Client: An exposed phenylalanine on a loop stands out at this site, with acidic residues nearby. The target is the flavoprotein MioC from Alphaproteobacteria, possibly just one domain: MNIHFLYGTVSGTAEMLCDSLKDDLGDAHDCQISSLDEVEPGEFDADTLYILVSATYGSGQLPDNAQPFLDTLERDKPDLSSVRFAIFGLGDRSFGPTFANGSQTLLTGMLACNAQQIGERGIHDASSDDFPQDIALPWLKDILVKAAA

The starting design is a 75-residue minibinder: NELRELRLKSIRNTFAFTARYYKRKFKIKLSKEKAEELIEKAMEFVKNRPMSDEDFVKGAEVLRSRLNKVVEESR

Co-folded model of the target and the binder:
């Protein structure tokens, strides 16, 4: 399966997580990793599963390298109805109501363009006792099962 | 208070994740003593500061940068 990880990050955690997930999947899948500011959503194809992984900046904003991707979705309103994606959020419960809002904002943007969400949004809480990959890998494996069905 | 303790825990967990990532990706191993030293210095840096949202974010960035520097010097 062709898998393209797309990250939005403040301090590198989302990028490190994507790299860890790619390594954990090994050669069973054809995996690419890109920053969200390096891709054009209008060029997404139906044969690739897109895995969005986004941090939340401060009080609920998108990271700077994710904001251009959202801006493009809102400006161009591409037809993503043939595109399959899943989304995983990084957050910190100590921010209260804005917890993990970055990934929620991206999710809303993708759905507004009719993209096909596989499964449900995964979330890691930096204040928890869990490492990000220990939550994200089981979640990703479930996503891959659902995408193959 | 509870908020402050939660944020200090988040900083400690971020250090642990970054150290684990560098160990797996680059085979850079910190001794237990060195890792505890870095975490303790990071915790000391933030424990006497005002804990606004902005101060917490900046403190976490500084602490990760210090870990990255030590790891890069170990490569």
């Amino acid at each position: 399966m062709n898998i393209h990880f797309l990250y939005g990050t403040v301090s590198g955690t989302a990028e490190m997580l994507c790299d860890s997930l790619k390594d954990d999947l090994g050669d069973a899948h054809d995996c690419q990793i890109s920053s969200l500011d390096e891709v054009e959503p209008g060029e997404f194809d139906a044969d690739t599963l897109y895995i969005l992984v986004s941090a939340t900046y401060g009080s609920g904003q998108l990271p700077d390298n994710a904001q251009p991707f959202l801006d493009t979705l809102e400006r161009d309103k591409p037809d993503l109805s043939s595109v399959r994606f899943a989304i995983f959020g990084l957050g910190d419960r100590s921010f209260g109501p804005t917890f993990a809002n970055g990934s929620q904002t991206l999710l809303t943007g993708m759905l507004a363009c009719n993209a096909q969400q596989i499964g449900e949004r995964g979330i890691h809480d930096a204040s928890s006792d869990d490492f990000p990959q220990d939550i994200a890998l089981p979640w990703l494996k479930d996503i891959l099962v659902k995408a193959a069905a | 208070n509870e908020l402050r303790e939660l944020r200090l825990k988040s900083i400690r967990n971020t250090f642990a994740f970054t150290a684990r990532y560098y160990k797996r990706k680059f085979k850079i191993k910190l001794s237990k003593e060195k890792a505890e030293e870095l975490i303790e210095k990071a915790m000391e840096f933030v424990k006497n500061r005002p804990m606004s949202d902005e101060d917490f974010v900046k403190g976490a960035e500084v602490l990760r940068s210090r870990l990255n520097k030590v790891v890069e010097e170990s490569r």

How do they meet?

Consultant: Every structure and outcome here is computed, and none is an experimental measurement. The binder's first helix runs past the target's Ser94 and Ala126 to Asp129, covers that phenylalanine, Phe131, and reaches Met16, Asp19, Asp23 and Asp24. Its third helix meets the target loops bearing Ser11 and Phe95. Each variant is compared with the baseline, the best design so far.

Client: What happens with asparagine 13 to phenylalanine and arginine 20 to serine?

Consultant: That variant is expected to be a much weaker binder. Binder Asn13 normally hydrogen-bonds to the target backbone at Ala126 and Ser128, which a phenyl ring cannot do. Serine is probably too short to replace Arg20 against the target's Phe131 and Asp134. The complex cannot be modelled reliably, and either substitution could be responsible.

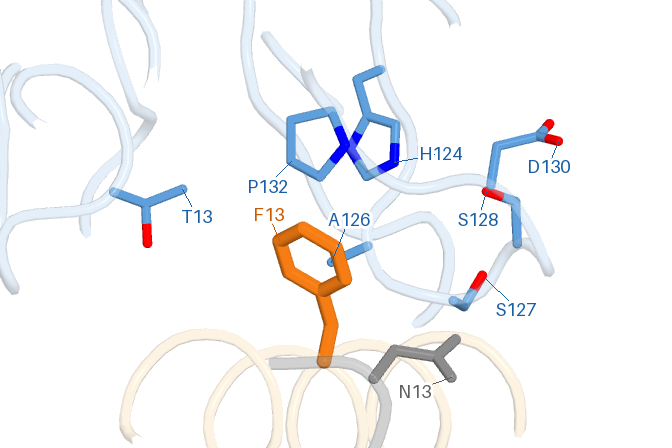
Asparagine 13 to phenylalanine near target Ala126 and Ser128, with the old side chain gray, the new one orange and target residues blue. Dashes in these pictures mark polar contacts in a single prediction; the text counts only contacts that most of the models share.

Client: And arginine 24 to asparagine with arginine 64 to lysine?

Consultant: The predicted effect is strongly positive, making this the baseline. Binder position 24 gives up its salt bridge to target Asp24, and Lys64 keeps only the hydrogen bond to the backbone of target Ser11. Meanwhile, binder Phe17 gains target Leu17 and binder Asp53 gains target Tyr57 and Gly58, though binder Arg7 loses its hydrogen bonds to Ser94. The binder may settle differently, but neither substitution can be credited alone.

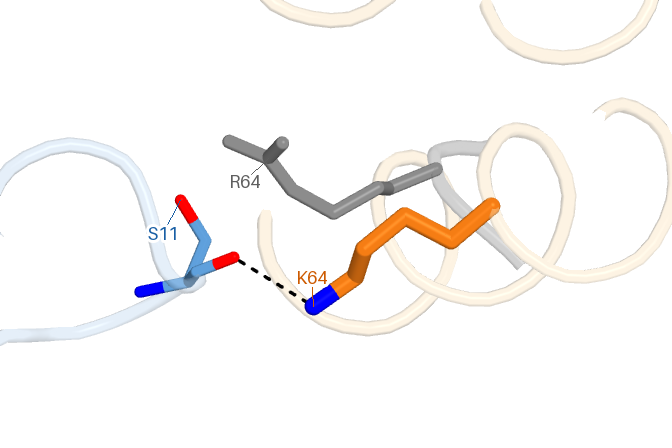
Arginine 64 to lysine beside target Ser11.

Client: How does tyrosine 21 to arginine fare?

Consultant: It ranks far lower. Binder Tyr21 lies against target Met16 and Asp19 and hydrogen-bonds to the latter. Arginine might seem suited to these acidic surroundings, yet no dependable arrangement emerges, suggesting that charge cannot replace the ring and its hydroxyl.

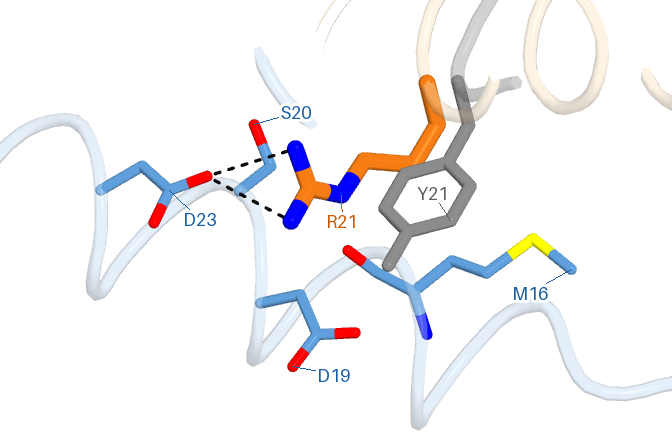
Tyrosine 21 to arginine among target Met16, Asp19 and Asp23.

Client: What about leucine 6 to glutamate, alanine 16 to leucine, phenylalanine 45 to glutamate and valine 57 to phenylalanine?

Consultant: Together they are expected to hurt greatly, leaving the binder's placement uncertain. Binder Leu6 rests on target Ser94 and Ser127, where glutamate would bring charge near an acidic surface. Larger side chains at binder positions 16 and 57 may crowd target Phe131 and Val10. Binder Phe45 lies outside the interface and may support the fold.

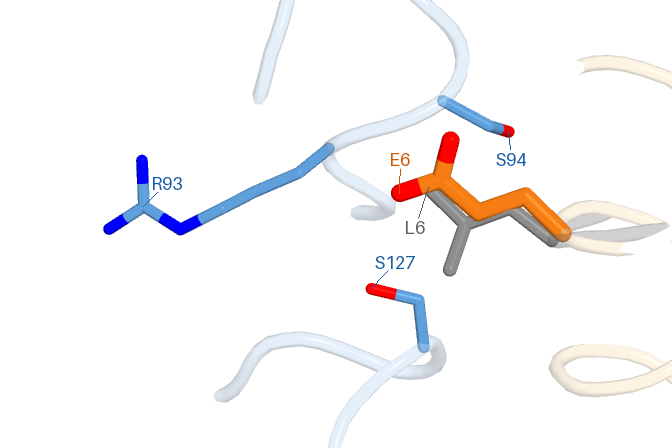
Leucine 6 to glutamate near target Ser94 and Ser127.

Client: Take lysine 9 to aspartate, serine 10 to isoleucine, lysine 25 to glycine and aspartate 53 to glutamate.

Consultant: This set is computed to be highly unfavorable. Binder Lys9 pairs with target Asp129, and Lys25 with target Asp19 and Asp23; neither replacement can do that. Isoleucine also cannot make binder Ser10's hydrogen bonds to target Asp92 and Ser127, while a longer side chain at 53 may fit poorly by target Gly58. With no trustworthy complex, these remain inferences.

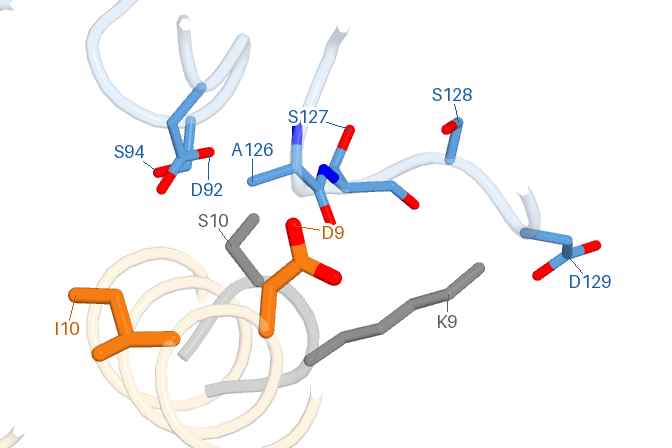
Lysine 9 to aspartate and serine 10 to isoleucine near target Asp92, Ser127 and Asp129.

Client: And lysine 9 to glutamate with phenylalanine 56 to tyrosine?

Consultant: The pair ranks much lower, with no settled placement. Again an acid faces target Asp129, plausibly turning attraction into repulsion. Binder Phe56 sits against target Val10 and Ser11 in the baseline, where an added hydroxyl may also fit badly.

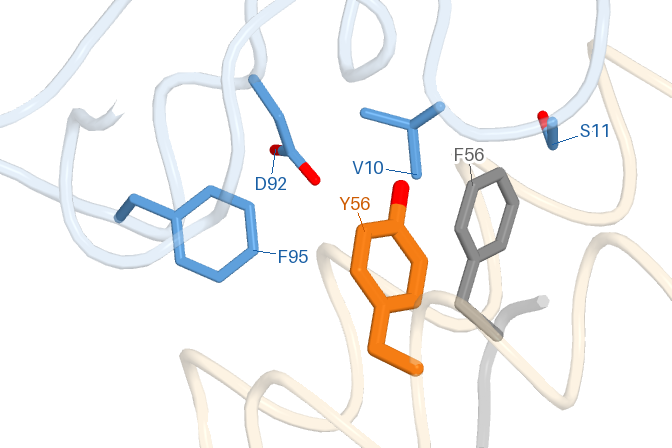
Phenylalanine 56 to tyrosine near target Val10, Ser11 and Phe95.

Client: What does arginine 20 to tyrosine do?

Consultant: It is expected to give a stronger binder and becomes the baseline. By this stage, binder Arg20 contacts only target Phe131. Tyrosine keeps that contact and adds packing and a hydrogen bond with target Gln133, although binder Phe17 loses Leu17 and Gln133. An aromatic ring with a polar tip seems well suited to this spot.

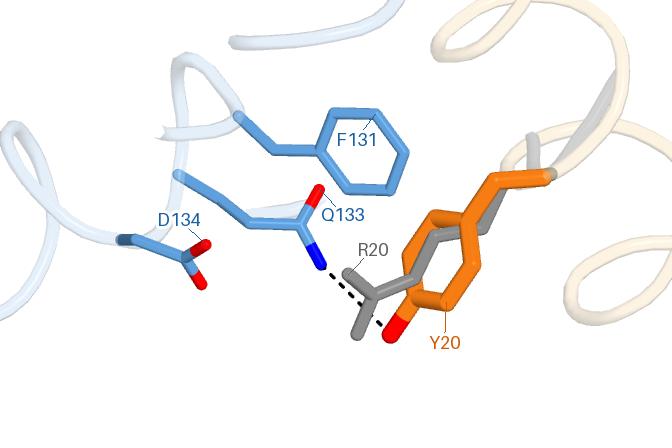
Arginine 20 to tyrosine beside target Phe131 and Gln133.

Client: How about tyrosine 21 to isoleucine and phenylalanine 56 to serine?

Consultant: The predicted effect is negative and large. Binder Ile21 still reaches target Met16 but loses Asp19, having no hydroxyl to offer. Ser56 lets go of target Val10 and Ser11, and binder Arg7 loses a salt bridge to target Asp92. New contacts with target Ser94 apparently do not compensate.

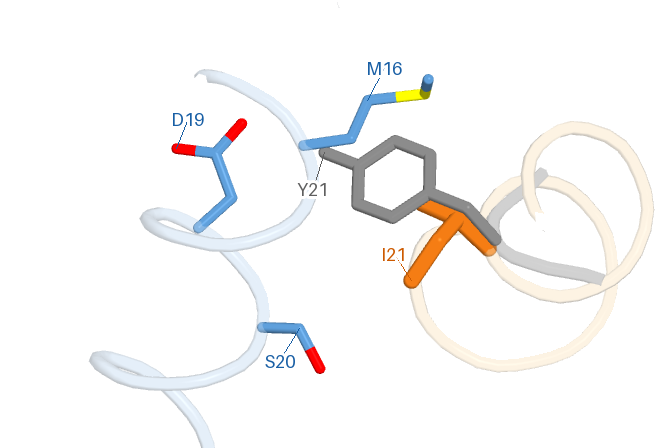
Tyrosine 21 to isoleucine near target Met16 and Asp19.

Client: Consider asparagine 13 to arginine, alanine 16 to valine, tyrosine 20 to phenylalanine and alanine 60 to leucine.

Consultant: A much weaker binder is expected. Binder Arg13 reaches target Asp129 and Phe131 but abandons the backbone bonds to Ala126 and Ser128. Phe20 cannot hydrogen-bond to target Gln133, and both it and binder Phe17 lose Phe131. Val16 holds that ring and Leu60 meets target Ser11, so the added bulk may simply displace better contacts.

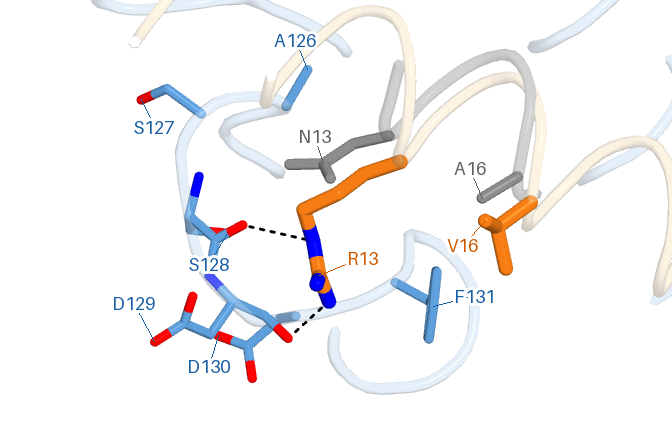
Asparagine 13 to arginine and alanine 16 to valine along the target loop from Ala126 to Phe131.

Client: What of lysine 25 to arginine with lysine 64 to glycine?

Consultant: That ranks far below the baseline, and the modelled arrangement is unreliable. Arginine retains the charge that binder Lys25 offers target Asp19 and Asp23, though its shape differs. Glycine removes the side chain that bonds to target Ser11 and may loosen the binder's third helix. Their effects cannot be separated.

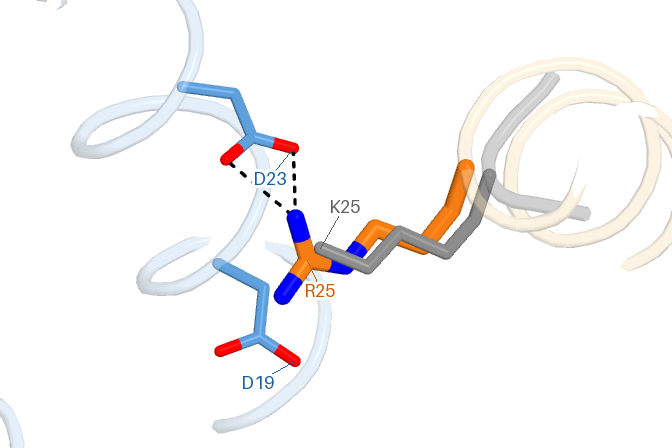
Lysine 25 to arginine facing target Asp19 and Asp23.

Client: And leucine 3 to phenylalanine, glutamate 54 to lysine, phenylalanine 56 to isoleucine and valine 57 to alanine?

Consultant: These are computed to be unfavorable. Binder positions 3 and 54 lose marginal contacts with target Ser94 and Tyr57, and Ala57 only grazes target Val10 and Ser11. The clearest loss is at 56, where isoleucine no longer holds those two residues.

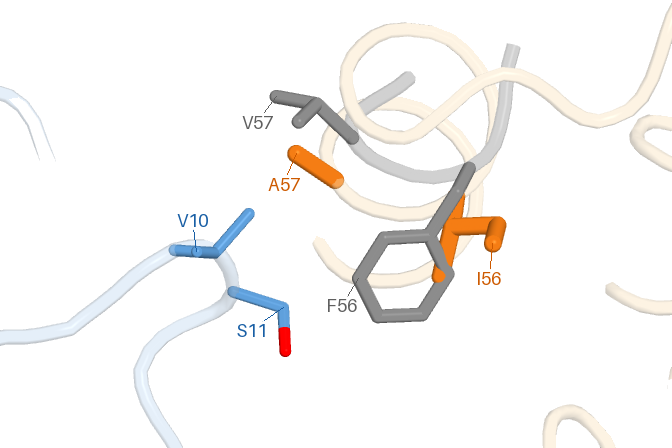
Phenylalanine 56 to isoleucine and valine 57 to alanine near target Val10 and Ser11.

Client: What about phenylalanine 56 to methionine alone?

Consultant: It is expected to hurt. Binder Met56 makes no lasting contact with target Val10 or Ser11, even as neighboring Val57 closes on Val10. Being hydrophobic appears insufficient here; shape probably matters too.

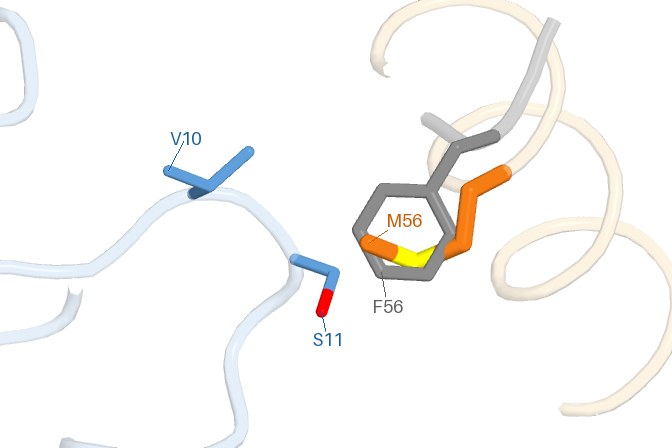
Phenylalanine 56 to methionine near target Val10 and Ser11.

Client: And tyrosine 22 to leucine?

Consultant: The variant ranks much lower. Binder Tyr22 only brushes target Met16, so losing that contact hardly explains the drop. Farther away, binder Arg7 loses target Asp92 and binder Phe56 loses Val10, while other contacts form. The tyrosine may help position the binder's helices.

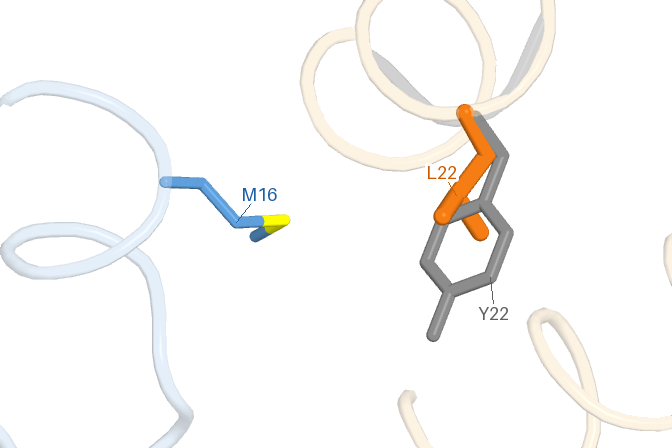
Tyrosine 22 to leucine near target Met16.

Client: How does leucine 3 to serine compare?

Consultant: The predicted effect is neutral, so the baseline stays. Either side chain merely skims target Ser94, suggesting that this end of the binder contributes little.

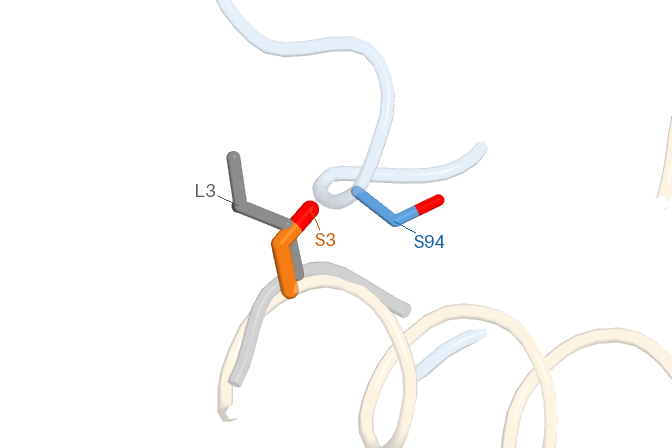
Leucine 3 to serine near target Ser94.

Client: Take leucine 6 to glutamate, tyrosine 20 to arginine, phenylalanine 56 to tyrosine and lysine 58 to glutamate.

Consultant: The combination is computed to be very unfavorable, and no clear binding arrangement results. It undoes the helpful binder Tyr20 and repeats substitutions from earlier low-ranking variants, at Leu6 by target Ser127 and Phe56 by target Val10. Binder Lys58 has no regular target partner. No single cause is isolated.

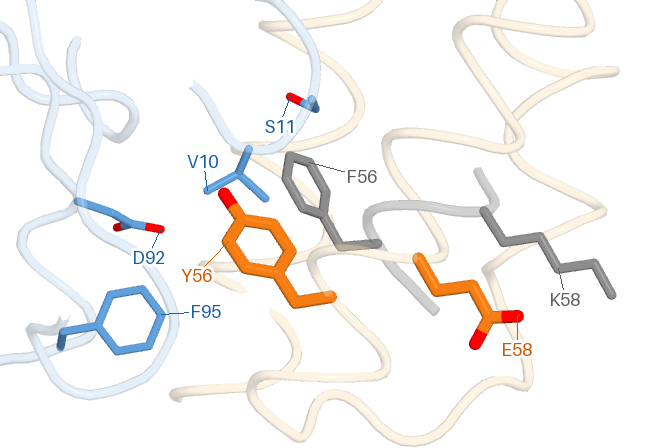
Phenylalanine 56 to tyrosine and lysine 58 to glutamate, shown with target Val10, Ser11 and Phe95.

Client: And asparagine 24 to arginine, methionine 51 to leucine, phenylalanine 56 to leucine and arginine 66 to tyrosine?

Consultant: This variant ranks higher and becomes the baseline. Binder Arg24 restores the salt bridge to target Asp24. Leu56 keeps target Ser11, binder Val57 now lies against both Val10 and Ser11, and binder Lys9 presses on target Ser127. Binder positions 51 and 66 remain outside the interface. Any of these substitutions may contribute.

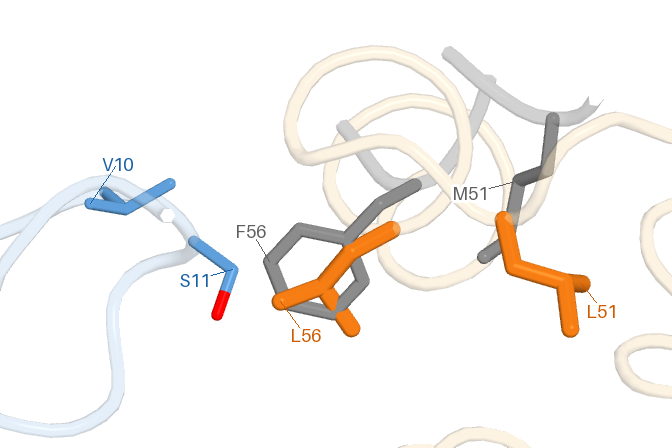
Phenylalanine 56 to leucine and methionine 51 to leucine, shown with target Val10 and Ser11.

Client: Which design comes out best overall?

Consultant: That last one, which is expected to be a much stronger binder than the start and has a confidently modelled interface. It carries forward Tyr20, Leu51, Leu56, Lys64 and Tyr66: NELRELRLKSIRNTFAFTAYYYKRKFKIKLSKEKAEELIEKAMEFVKNRPLSDEDLVKGAEVLKSYLNKVVEESR

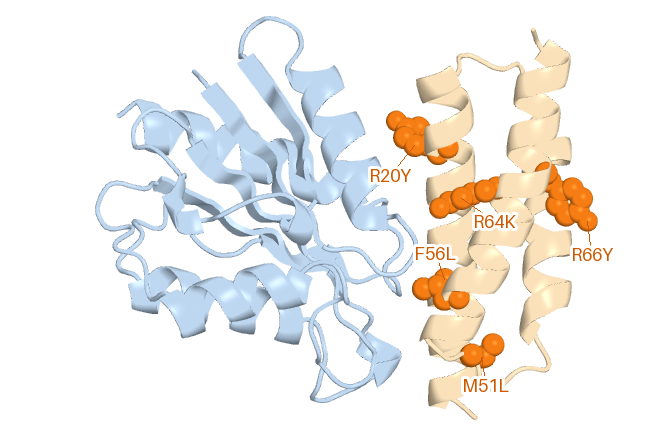
The final complex, with the target pale blue, the binder pale orange and side chains that differ from the start as orange spheres.

Client: So what does this target want from a binder?

Consultant: The predictions favor aromatic residues along the binder's first helix: Phe17 and Tyr20, beside a small Ala16, around target Phe131, and Tyr21 across target Met16 and Asp19. Compact polar side chains at binder positions 10 and 13 bond to the target backbone from Ala126 to Ser128, with Leu6 resting nearby. Positive charges at binder positions 7, 9, 24 and 25 meet the target's aspartates, although the one at 24 appears dispensable. On the third helix, leucine or phenylalanine at 56, Val57 and Lys64 suit the target's Val10 and Ser11 loop, and Asp53 bonds to target Gly58.

The predictions argue against acids at binder positions 6 and 9 and bulk at 10, 13 and 16, though that evidence comes from combined substitutions. Single substitutions warn more directly against arginine at 21, methionine at 56 and leucine in place of Tyr22, even though that tyrosine scarcely reaches the target.